The target is an HTH cro/C1-type domain-containing protein from Burkholderiales.

Target sequence: MKNADDTAEYIKNANKMLDAVIAKLGLKNDAALSRRLEVAPPVISKIRHGRLRVGASILISLHETSNFSIAELKSFF

Starting antibody Fv, with VH and VL each numbered sequentially: VH: EVQLLESGGGLVRPGGSLRLSCAASEFTFDYLFQVWVRQAPGKGLEWVSAIMVPVNKTYYADSVKSRFTISRDNSKNTLYLQMNSLRAEDTAVYYCARFSYSGGRRSALWGRGTLVTVSS VL: QSVLTQPPSVSAAPGQKVAVSCSGSSSLIGAYAVSWYQQLPGTAPKLLIYDDDERPSGIPDRFSGSKSGTSATLGITGLQTGDEADYYCGTIDNSLDLTVFGGGTRLTVL

Here is the predicted structure of the unmutated complex.
């Protein structure tokens, strides 16, 4: 079984990535990010609470909307 | 109560170089845009350069691109601006600042500024 | 050449109210969060409003922000002589990947 500390660190790093994208884009909140990514608001909330992992499609959407490279986005992890 | 203190300003001739430093009073590992903003005498604020922590992506205004280099040293909690090929129009007070976003809140912290004068 | 336009100066008497405007394009003011900064004479700027209308801790509620279309407004009520300062709006210019500032507005309290 995976170490609980590794899971908690993953969730923390995912939250840092989302916060950095919001800050870079000058967005007000998660709702604004979900609209920019064209995903339902629960998607962002699930990522923040560890109920959804950041998959390839979200990573690509973040890349396309934020002008971070995939390598830069992955560096949060 | 993090405090930022700039240093390294002074008088320099056109074509010269200076390196500005911005020391923070406490370590922080937050995601911060660490930035340089300048203000020419009697003029408004101009965003010059930024680095996003921890990814170290850097940003430059077109007016300073290729001449200025932003960097940081986490072990010293210090932000730098290397300024080369200085011109008279670079004369300004240079502020360092930190901008953060966490938990839906934004904050900004500014240093007191350091004066750079480029004159022959 | 994205530019945020502010009036160069505004004035009002103590106890009155004043509005400082910040105009831009729909691709700036309409798309990105607006911040306001206060710069008292001889001091560094300080964050006054973020995300269009939010106040940081320690900023009294007589300072307010709003946004409509391509224009943002800083409102100050109950003016005090200590409010004499330069006020700057700021937002993201995505084409430059940097925050842009308005030209600043000098508030005089007469």
């Amino acid at each position: 079984m995976k170490n609980a500390d590794d899971t908690a660190e993953y969730i923390k790093n995912a939250n840092k990535m989302l916060d950095a994208v919001i800050a870079k884009l000058g967005l007000k909140n998660d709702a604004a990010l979900s609209r920019r990514l064209e995903v339902a608001p629960p998607v962002i909330s699930k990522i923040r609470h560890g109920r959804l992992r950041v998959g390839a499609s979200i990573l690509i959407s973040l890349h396309e909307t934020s002008n971070f490279s995939i390598a830069e986005l992955k560096s949060f992890f | 109560e993090v405090q930022l203190l700039e240093s390294g300003g002074g008088l320099v001739r056109p074509g010269g170089s200076l390196r500005l430093s911005c020391a923070a009073s406490e370590f922080t590992f937050d995601y911060l845009f660490q930035v340089w903003v300048r203000q020419a005498p009697g003029k408004g604020l101009e965003w010059v350069s930024a680095i996003m922590v921890p990814v170290n992506k850097t940003y430059y205004a077109d007016s300073v691109k290729s001449r200025f280099t932003i960097s940081r040293d986490n072990s010293k909690n210090t932000l730098y601006l290397q300024m080369n090929s200085l011109r008279a129009e670079d004369t300004a007070v240079y502020y360092c600042a930190r901008f953060s976003y966490s938990g839906g809140r934004r904050s900004a912290l500014w240093g007191r500024g350091t004066l750079v004068t480029v004159s022959s | 050449q994205s530019v945020l336009t502010q009036p160069p100066s505004v004035s009002a008497a103590p106890g009155q109210k004043v509005a400082v405007s910040c105009s831009g394009s729909s691709s700036l003011i309409g798309a990105y969060a607006v911040s306001w900064y206060q710069q008292l004479p001889g001091t560094a700027p300080k964050l006054l409003i973020y995300d269009d209308d939010e106040r940081p801790s320690g900023i009294p509620d007589r300072f307010s922000g709003s946004k409509s279309g391509t224009s943002a407004t800083l409102g100050i009520t109950g003016l005090q002589t200590g409010d004499e300062a330069d006020y700057y709006c700021g937002t993201i210019d995505n084409s430059l990947d940097l925050t842009v500032f308005g030209g600043g507005t000098r508030l005089t309290v007469l």

Every structure described here, and every gain, loss or tie in binding, is a computed estimate rather than a measurement.

## Variant 1

The starting design receives VH T28I + F33Y + K57R and VL D97S. VH T28 has no steady contact, F33 rests on target A23 and K24, and VH K57 touches target F68 and pairs with E72. VL D97 forms a salt bridge with target K24.

Set against the start, this variant is predicted to be an equivalent binder, so the start remains the current lead. VH R57 keeps the salt bridge and adds a hydrogen bond to the target N67 backbone, but approaches the like charge of K24. VH Y33 loses target A23, and VL S97 trades a salt bridge for a hydrogen bond. Gains and losses may cancel.

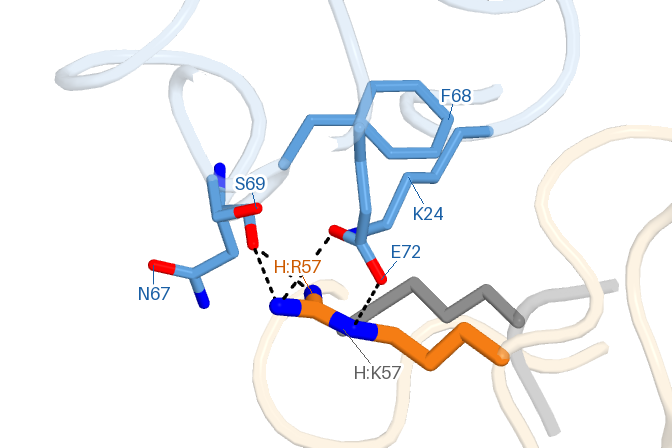
VH K57R near target K24, N67 and E72, with the old side chain gray, the new one orange and the target blue. These views use one predicted model apiece and draw its polar contacts as dashes; the text goes by what most predictions agree on, which may be fewer bonds.

## Variant 2

VL I92R replaces an isoleucine that only grazes target K24, L25 and G26.

According to the prediction, it makes the antibody no better or worse at holding the target, and it is not kept. The arginine lies against all three residues and hydrogen-bonds to the target K24 backbone. Repulsion from that lysine may offset the closer fit.

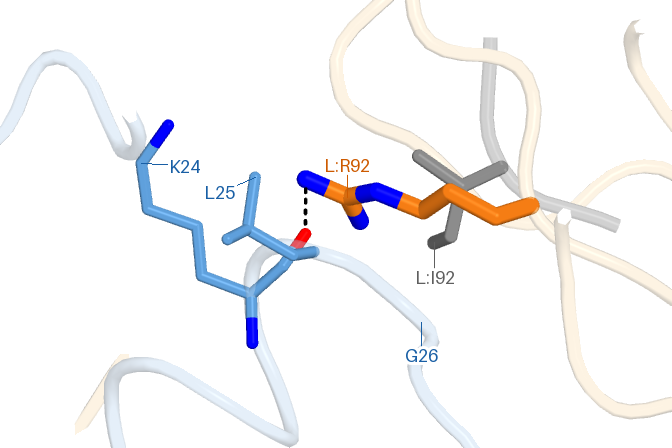
VL I92R beside target K24, L25 and G26.

## Variant 3

VH Y101V + VL D97S changes a tyrosine lying on target D19, I22 and A23, and the aspartate paired with target K24.

The pair probably leaves the antibody binding less tightly in the model, and is dropped. No reliable pose emerges. Since VL D97S was tolerated in variant 1, suspicion falls on losing the large aromatic ring.

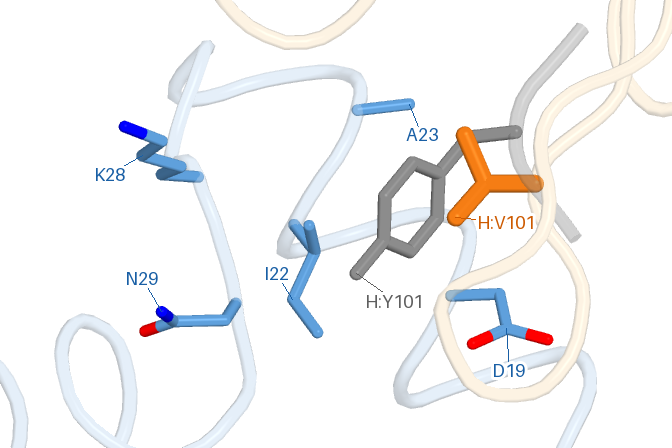
VH Y101V with target D19, I22 and A23.

## Variant 4

This variant combines VH F29D + K57R + R106H with VL I92R. VH F29 has no steady contact, K57 meets target F68 and E72, and VH R106 hydrogen-bonds to the target L27 backbone. VL I92 brushes target K24 to G26.

With the start as the baseline, the combination raises predicted affinity and becomes the current lead. VH H106 bonds to the backbone of both target L27 and K28, while VH D29 brings a negative charge just within reach of target K16. VH R57 and VL R92 repeat their earlier backbone bonds. Neither arginine accompanied a gain before, which hints at the other two mutations without isolating either.

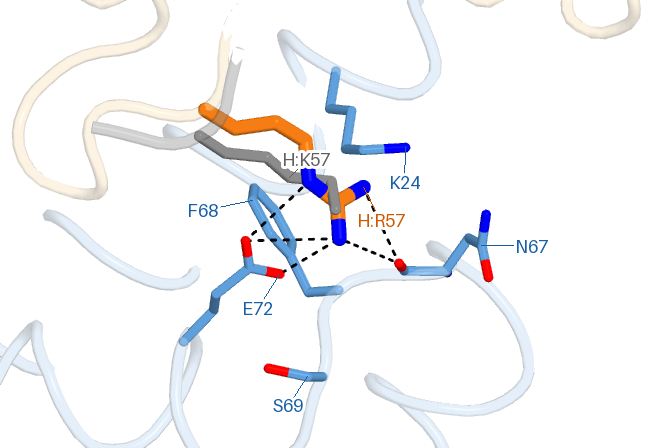
VH K57R among target K24, N67, F68 and E72.

## Variant 5

Here the mutations are VH V55I + Y101H + S102R and VL R92K. VH V55 sits against target F68, E72 and F76; VH Y101 covers target D19, I22, A23 and N29; VH S102 grazes target D19. VL R92 bonds to the target K24 backbone and touches L25 and G26.

Predicted affinity goes sharply down, and the current lead stands. The variant cannot be placed with confidence, so contacts offer no explanation.

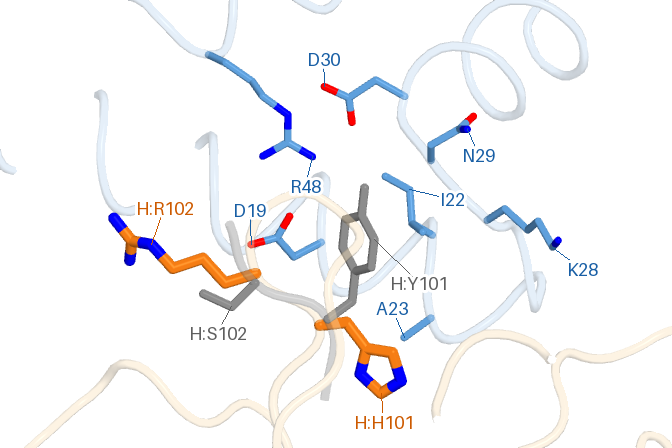
VH Y101H + S102R near target D19, I22, A23 and N29.

## Variant 6

VH V55L + Y101W + S102A and VL R92S alter the same residues, which face the target's F68 and F76 patch, its helix around D19 to A23, and K24 to G26.

Set against the current lead, this variant is a far weaker predicted binder and is discarded. Again there is no dependable pose. Leucine and tryptophan may crowd their sites, while serine may be too short to replace arginine.

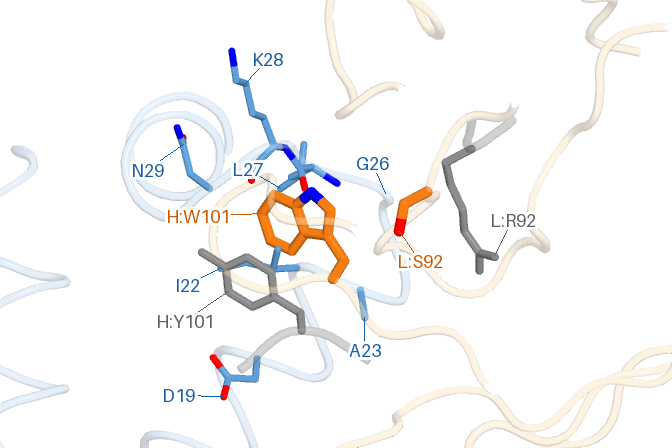
VH Y101W + VL R92S, laid onto the earlier design's pose, near target D19, I22, A23 and G26.

## Variant 7

VH H106R restores the original arginine in place of a histidine bonded to the backbone of target L27 and K28.

The prediction is that this makes the antibody worse at holding the target, so histidine stays. Arginine retains only the bond to target L27, and VH F33, VH Y101 and VL R92 each lose a contact. The compact ring appears to suit this loop better, and probably contributed to variant 4.

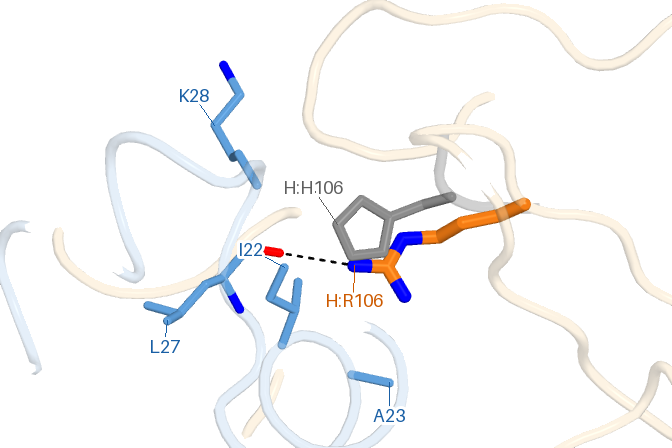
VH H106R beside target I22, A23, L27 and K28.

## Variant 8

VL Y32S + A33V changes two neighbors in CDR-L1. The tyrosine lies across target L25, G26 and L27 and hydrogen-bonds to R36. The alanine touches target K28 and shares a backbone hydrogen bond with G26.

The pair is expected to leave the antibody binding far more tightly, and becomes the current lead. VL S32 bonds to the target L25 backbone, while VL V33 keeps alanine's contacts and adds packing against target G26. VH H106 gains target I22 and G26 but loses its K28 bond, and VL N94 reaches target L25. Removing the bulky ring may let the target loop settle closer, although the two mutations are not tested separately.

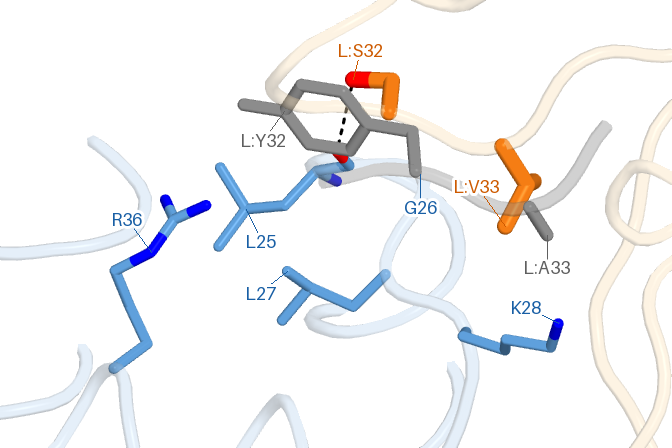
VL Y32S + A33V along target L25 to K28, with R36.

## Variant 9

VH V55I adds one carbon to a valine nestled against target F68, E72 and F76.

Relative to the current lead, it lowers computed affinity and is rejected. Isoleucine touches the same three residues, but nearby VH R57 loses its bond to the target N67 backbone. The site may already be full, so that extra bulk nudges CDR-H2 aside.

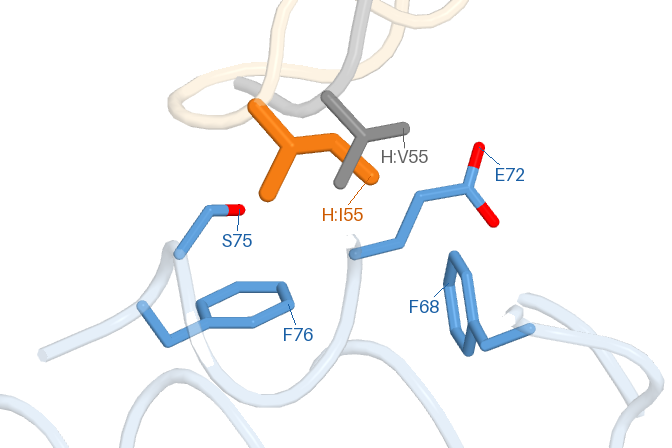
VH V55I against target F68, E72, S75 and F76.

## Variant 10

VL R92Y replaces the arginine that runs along target K24, L25 and G26 and bonds to the K24 backbone.

The calculation flags a large drop in affinity, and arginine is retained. Tyrosine still hydrogen-bonds to target K24, but lacks the backbone bond and packs against L25 alone. VH D29 also loses its salt bridge with target K16. A rigid ring probably cannot follow the end of this helix as a flexible arginine does.

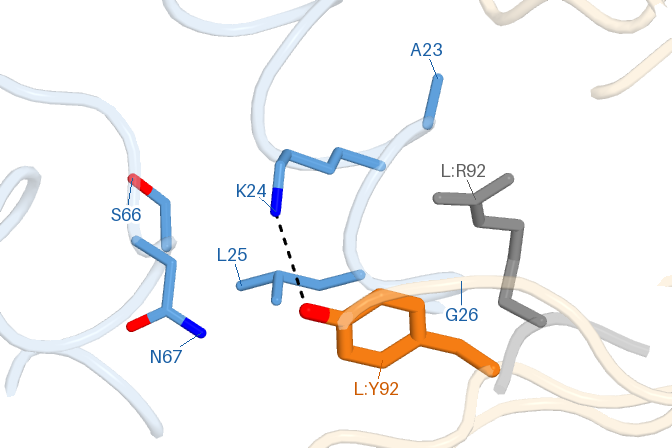
VL R92Y near target K24, L25 and G26.

## Variant 11

VH Y101H changes only the tyrosine spanning target D19, I22 and A23.

Compared with the current lead, the variant is predicted to be a weaker binder and is set aside. Histidine keeps target I22 and A23 but loses D19, suggesting that the smaller ring covers too little of the helix.

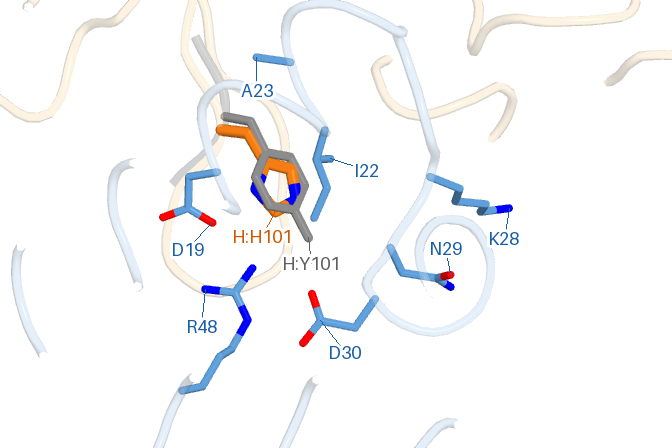
VH Y101H facing target D19, I22 and A23.

## Variant 12

VH D29Q + Y101L replaces that same tyrosine and an aspartate that now forms salt bridges with target K12 and K16.

By the prediction, these mutations make the antibody worse at holding the target, and neither is kept. Glutamine makes no steady contact, leucine misses target D19, and VH H106 loses target I22, G26 and L27. Lost charge pairing and reduced helix coverage may both contribute.

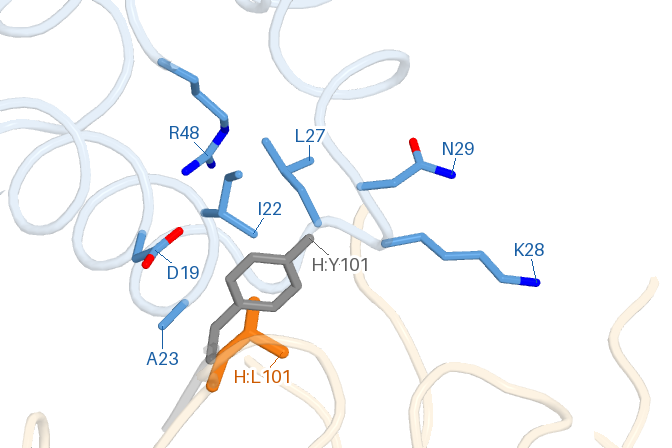
VH Y101L near target D19, I22, A23 and L27.

## Variant 13

VL S32Y + R92L changes the serine bonded to the target L25 backbone and the arginine bonded to the target K24 backbone. Both also touch target G26.

The modelled antibody probably binds far less tightly, so the current lead is unchanged. Each new side chain packs only against target L25, and both backbone bonds disappear. Hydrophobic contact seems a poor substitute where the target offers polar backbone groups.

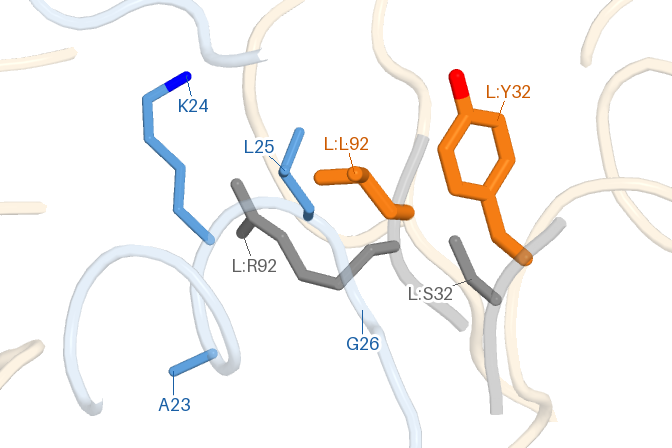
VL S32Y + R92L around target A23 to G26.

## Variant 14

This variant carries VH D29F + Y31V + H106Y and VL V33Y. VH D29 pairs with target K12 and K16, and VH Y31 touches target K16 and F76. VH H106 contacts target I22, G26 and L27, while VL V33 meets target G26 and K28.

Against the current lead, the set greatly lowers predicted affinity and is dropped. Without a trustworthy pose the cause is uncertain, though two added tyrosines could crowd the target loop.

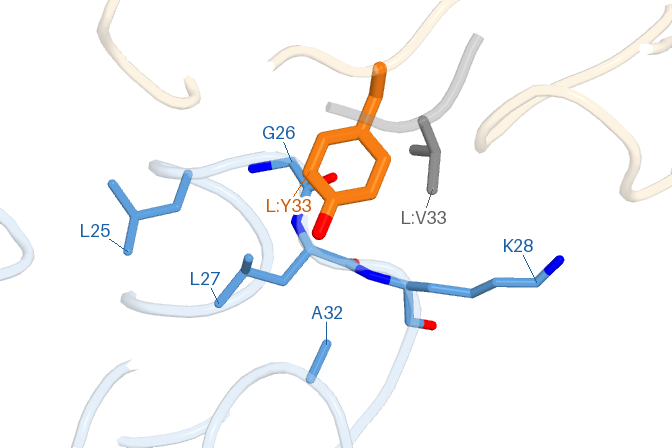
VL V33Y, laid onto the earlier design's pose, beside target L25 to K28.

## Variant 15

VH V55I + Y101L is combined with VL D52T + D97Q. The valine touches target F68, E72 and F76, and the tyrosine target D19, I22 and A23. VL D52 skims target K28, and VL D97 pairs with target K24.

Computed affinity falls steeply, and nothing is carried forward. VH I55 trades target F68 for S75, and VH L101 misses target A23. VL T52 has no steady contact, while Q97 touches target K24 without a salt bridge. The pairing of VH D29 with target K16 also goes, so several losses probably accumulate.

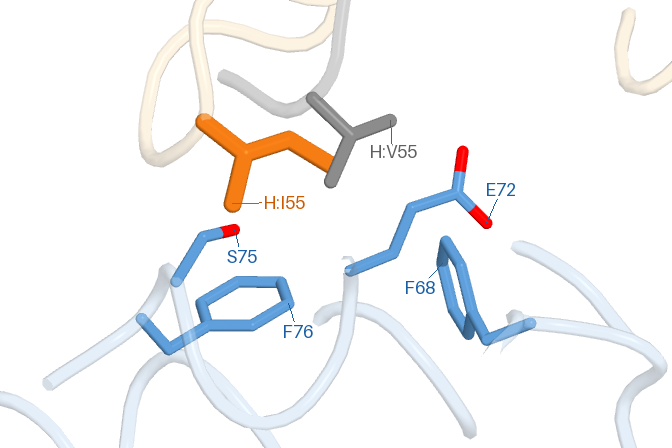
VH V55I with target F68, E72, S75 and F76.

## Variant 16

VL T99Q changes a CDR-L3 threonine that makes no steady contact with the target.

Set against the current lead, this variant is a stronger predicted binder and takes its place. Glutamine makes no steady contact either, so the contacts do not explain the gain. An indirect effect on loop shape is possible.

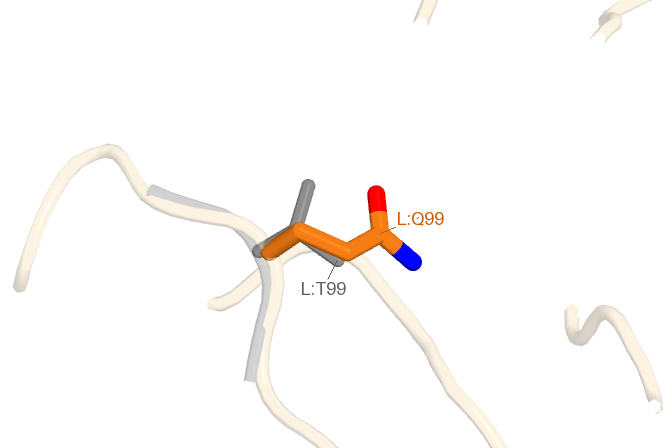
VL T99Q, with no target residue close enough to be drawn.

## Variant 17

VH V55I + VL S32G alters the valine against target F68, E72 and F76, and the serine that bonds to target L25 and touches G26.

According to the prediction, the pair makes the antibody much worse at holding the target, and it is rejected. Isoleucine keeps valine's partners, but glycine loses the hydrogen bond and scarcely reaches target G26. VH H106 and VL R92 also lose packing. Removing the serine hydroxyl probably compounds the cost seen for VH V55I alone.

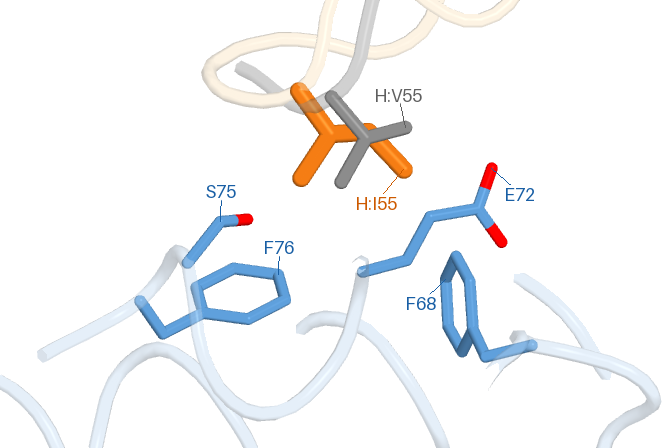
VH V55I beside target F68, E72, S75 and F76.

## Variant 18

VH Y101M + S102T replaces the tyrosine over target D19, I22 and A23, and the serine that lightly touches target D19.

The antibody is expected to bind much less tightly, and the current lead stays. Methionine misses target A23, threonine has no steady contact, and VL D52 loses a salt bridge with target K28. A flexible chain may not reproduce the ring's broad surface, though threonine could share the blame.

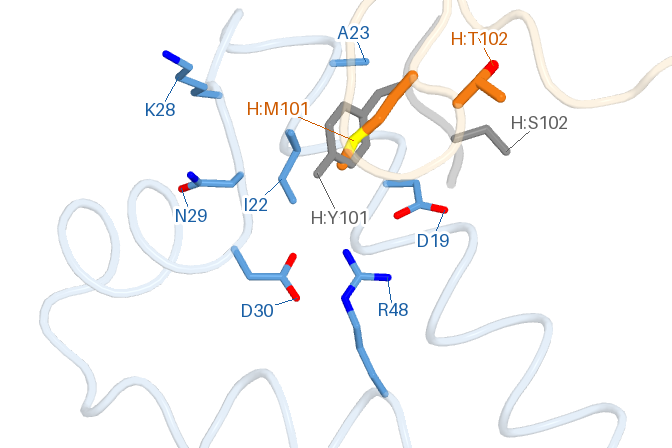
VH Y101M + S102T near target D19, I22, A23 and K28.

## The resulting design

The best design is variant 16, predicted to bind far better than the start and modelled with a confident interface. It carries VH F29D + K57R + R106H and VL Y32S + A33V + I92R + T99Q.

Final sequence: VH: EVQLLESGGGLVRPGGSLRLSCAASEFTDDYLFQVWVRQAPGKGLEWVSAIMVPVNRTYYADSVKSRFTISRDNSKNTLYLQMNSLRAEDTAVYYCARFSYSGGRHSALWGRGTLVTVSS VL: QSVLTQPPSVSAAPGQKVAVSCSGSSSLIGASVVSWYQQLPGTAPKLLIYDDDERPSGIPDRFSGSKSGTSATLGITGLQTGDEADYYCGTRDNSLDLQVFGGGTRLTVL

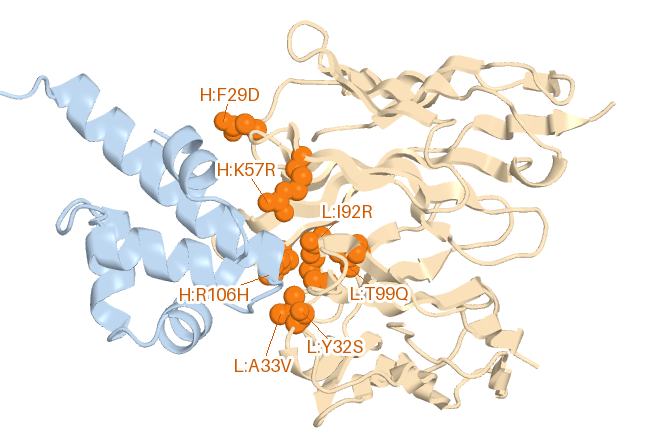
The whole final complex, with the target pale blue, the antibody pale orange and side chains that differ from the start as orange spheres.

The predictions favor a binder that hydrogen-bonds to the target backbone from K24 to L27, where a helix gives way to a loop. This is done by a small hydroxyl side chain at VL 32, the backbone of a compact valine at VL 33, asparagine at VL 94, histidine at VH 106 and arginine at VL 92. That arginine is neutral when first added alone, yet every later variant replacing it fares far worse. Away from direct contact, glutamine is preferred to threonine at VL 99.

For packing, the models favor tyrosine at VH 101 across target D19, I22 and A23, and valine at VH 55, which joins VH M52 and P54 over target F68 and F76. Complementary charges surround these contacts: VH D29, VL D97 and VL D52 meet target K16, K24 and K28 respectively, and VH R57 meets target E72, although no single mutation isolates these pairs.

The predictions argue against enlarging VH 55, replacing VH Y101, returning arginine to VH 106, or trading the backbone bonds at VL 32 and 92 for hydrophobic bulk.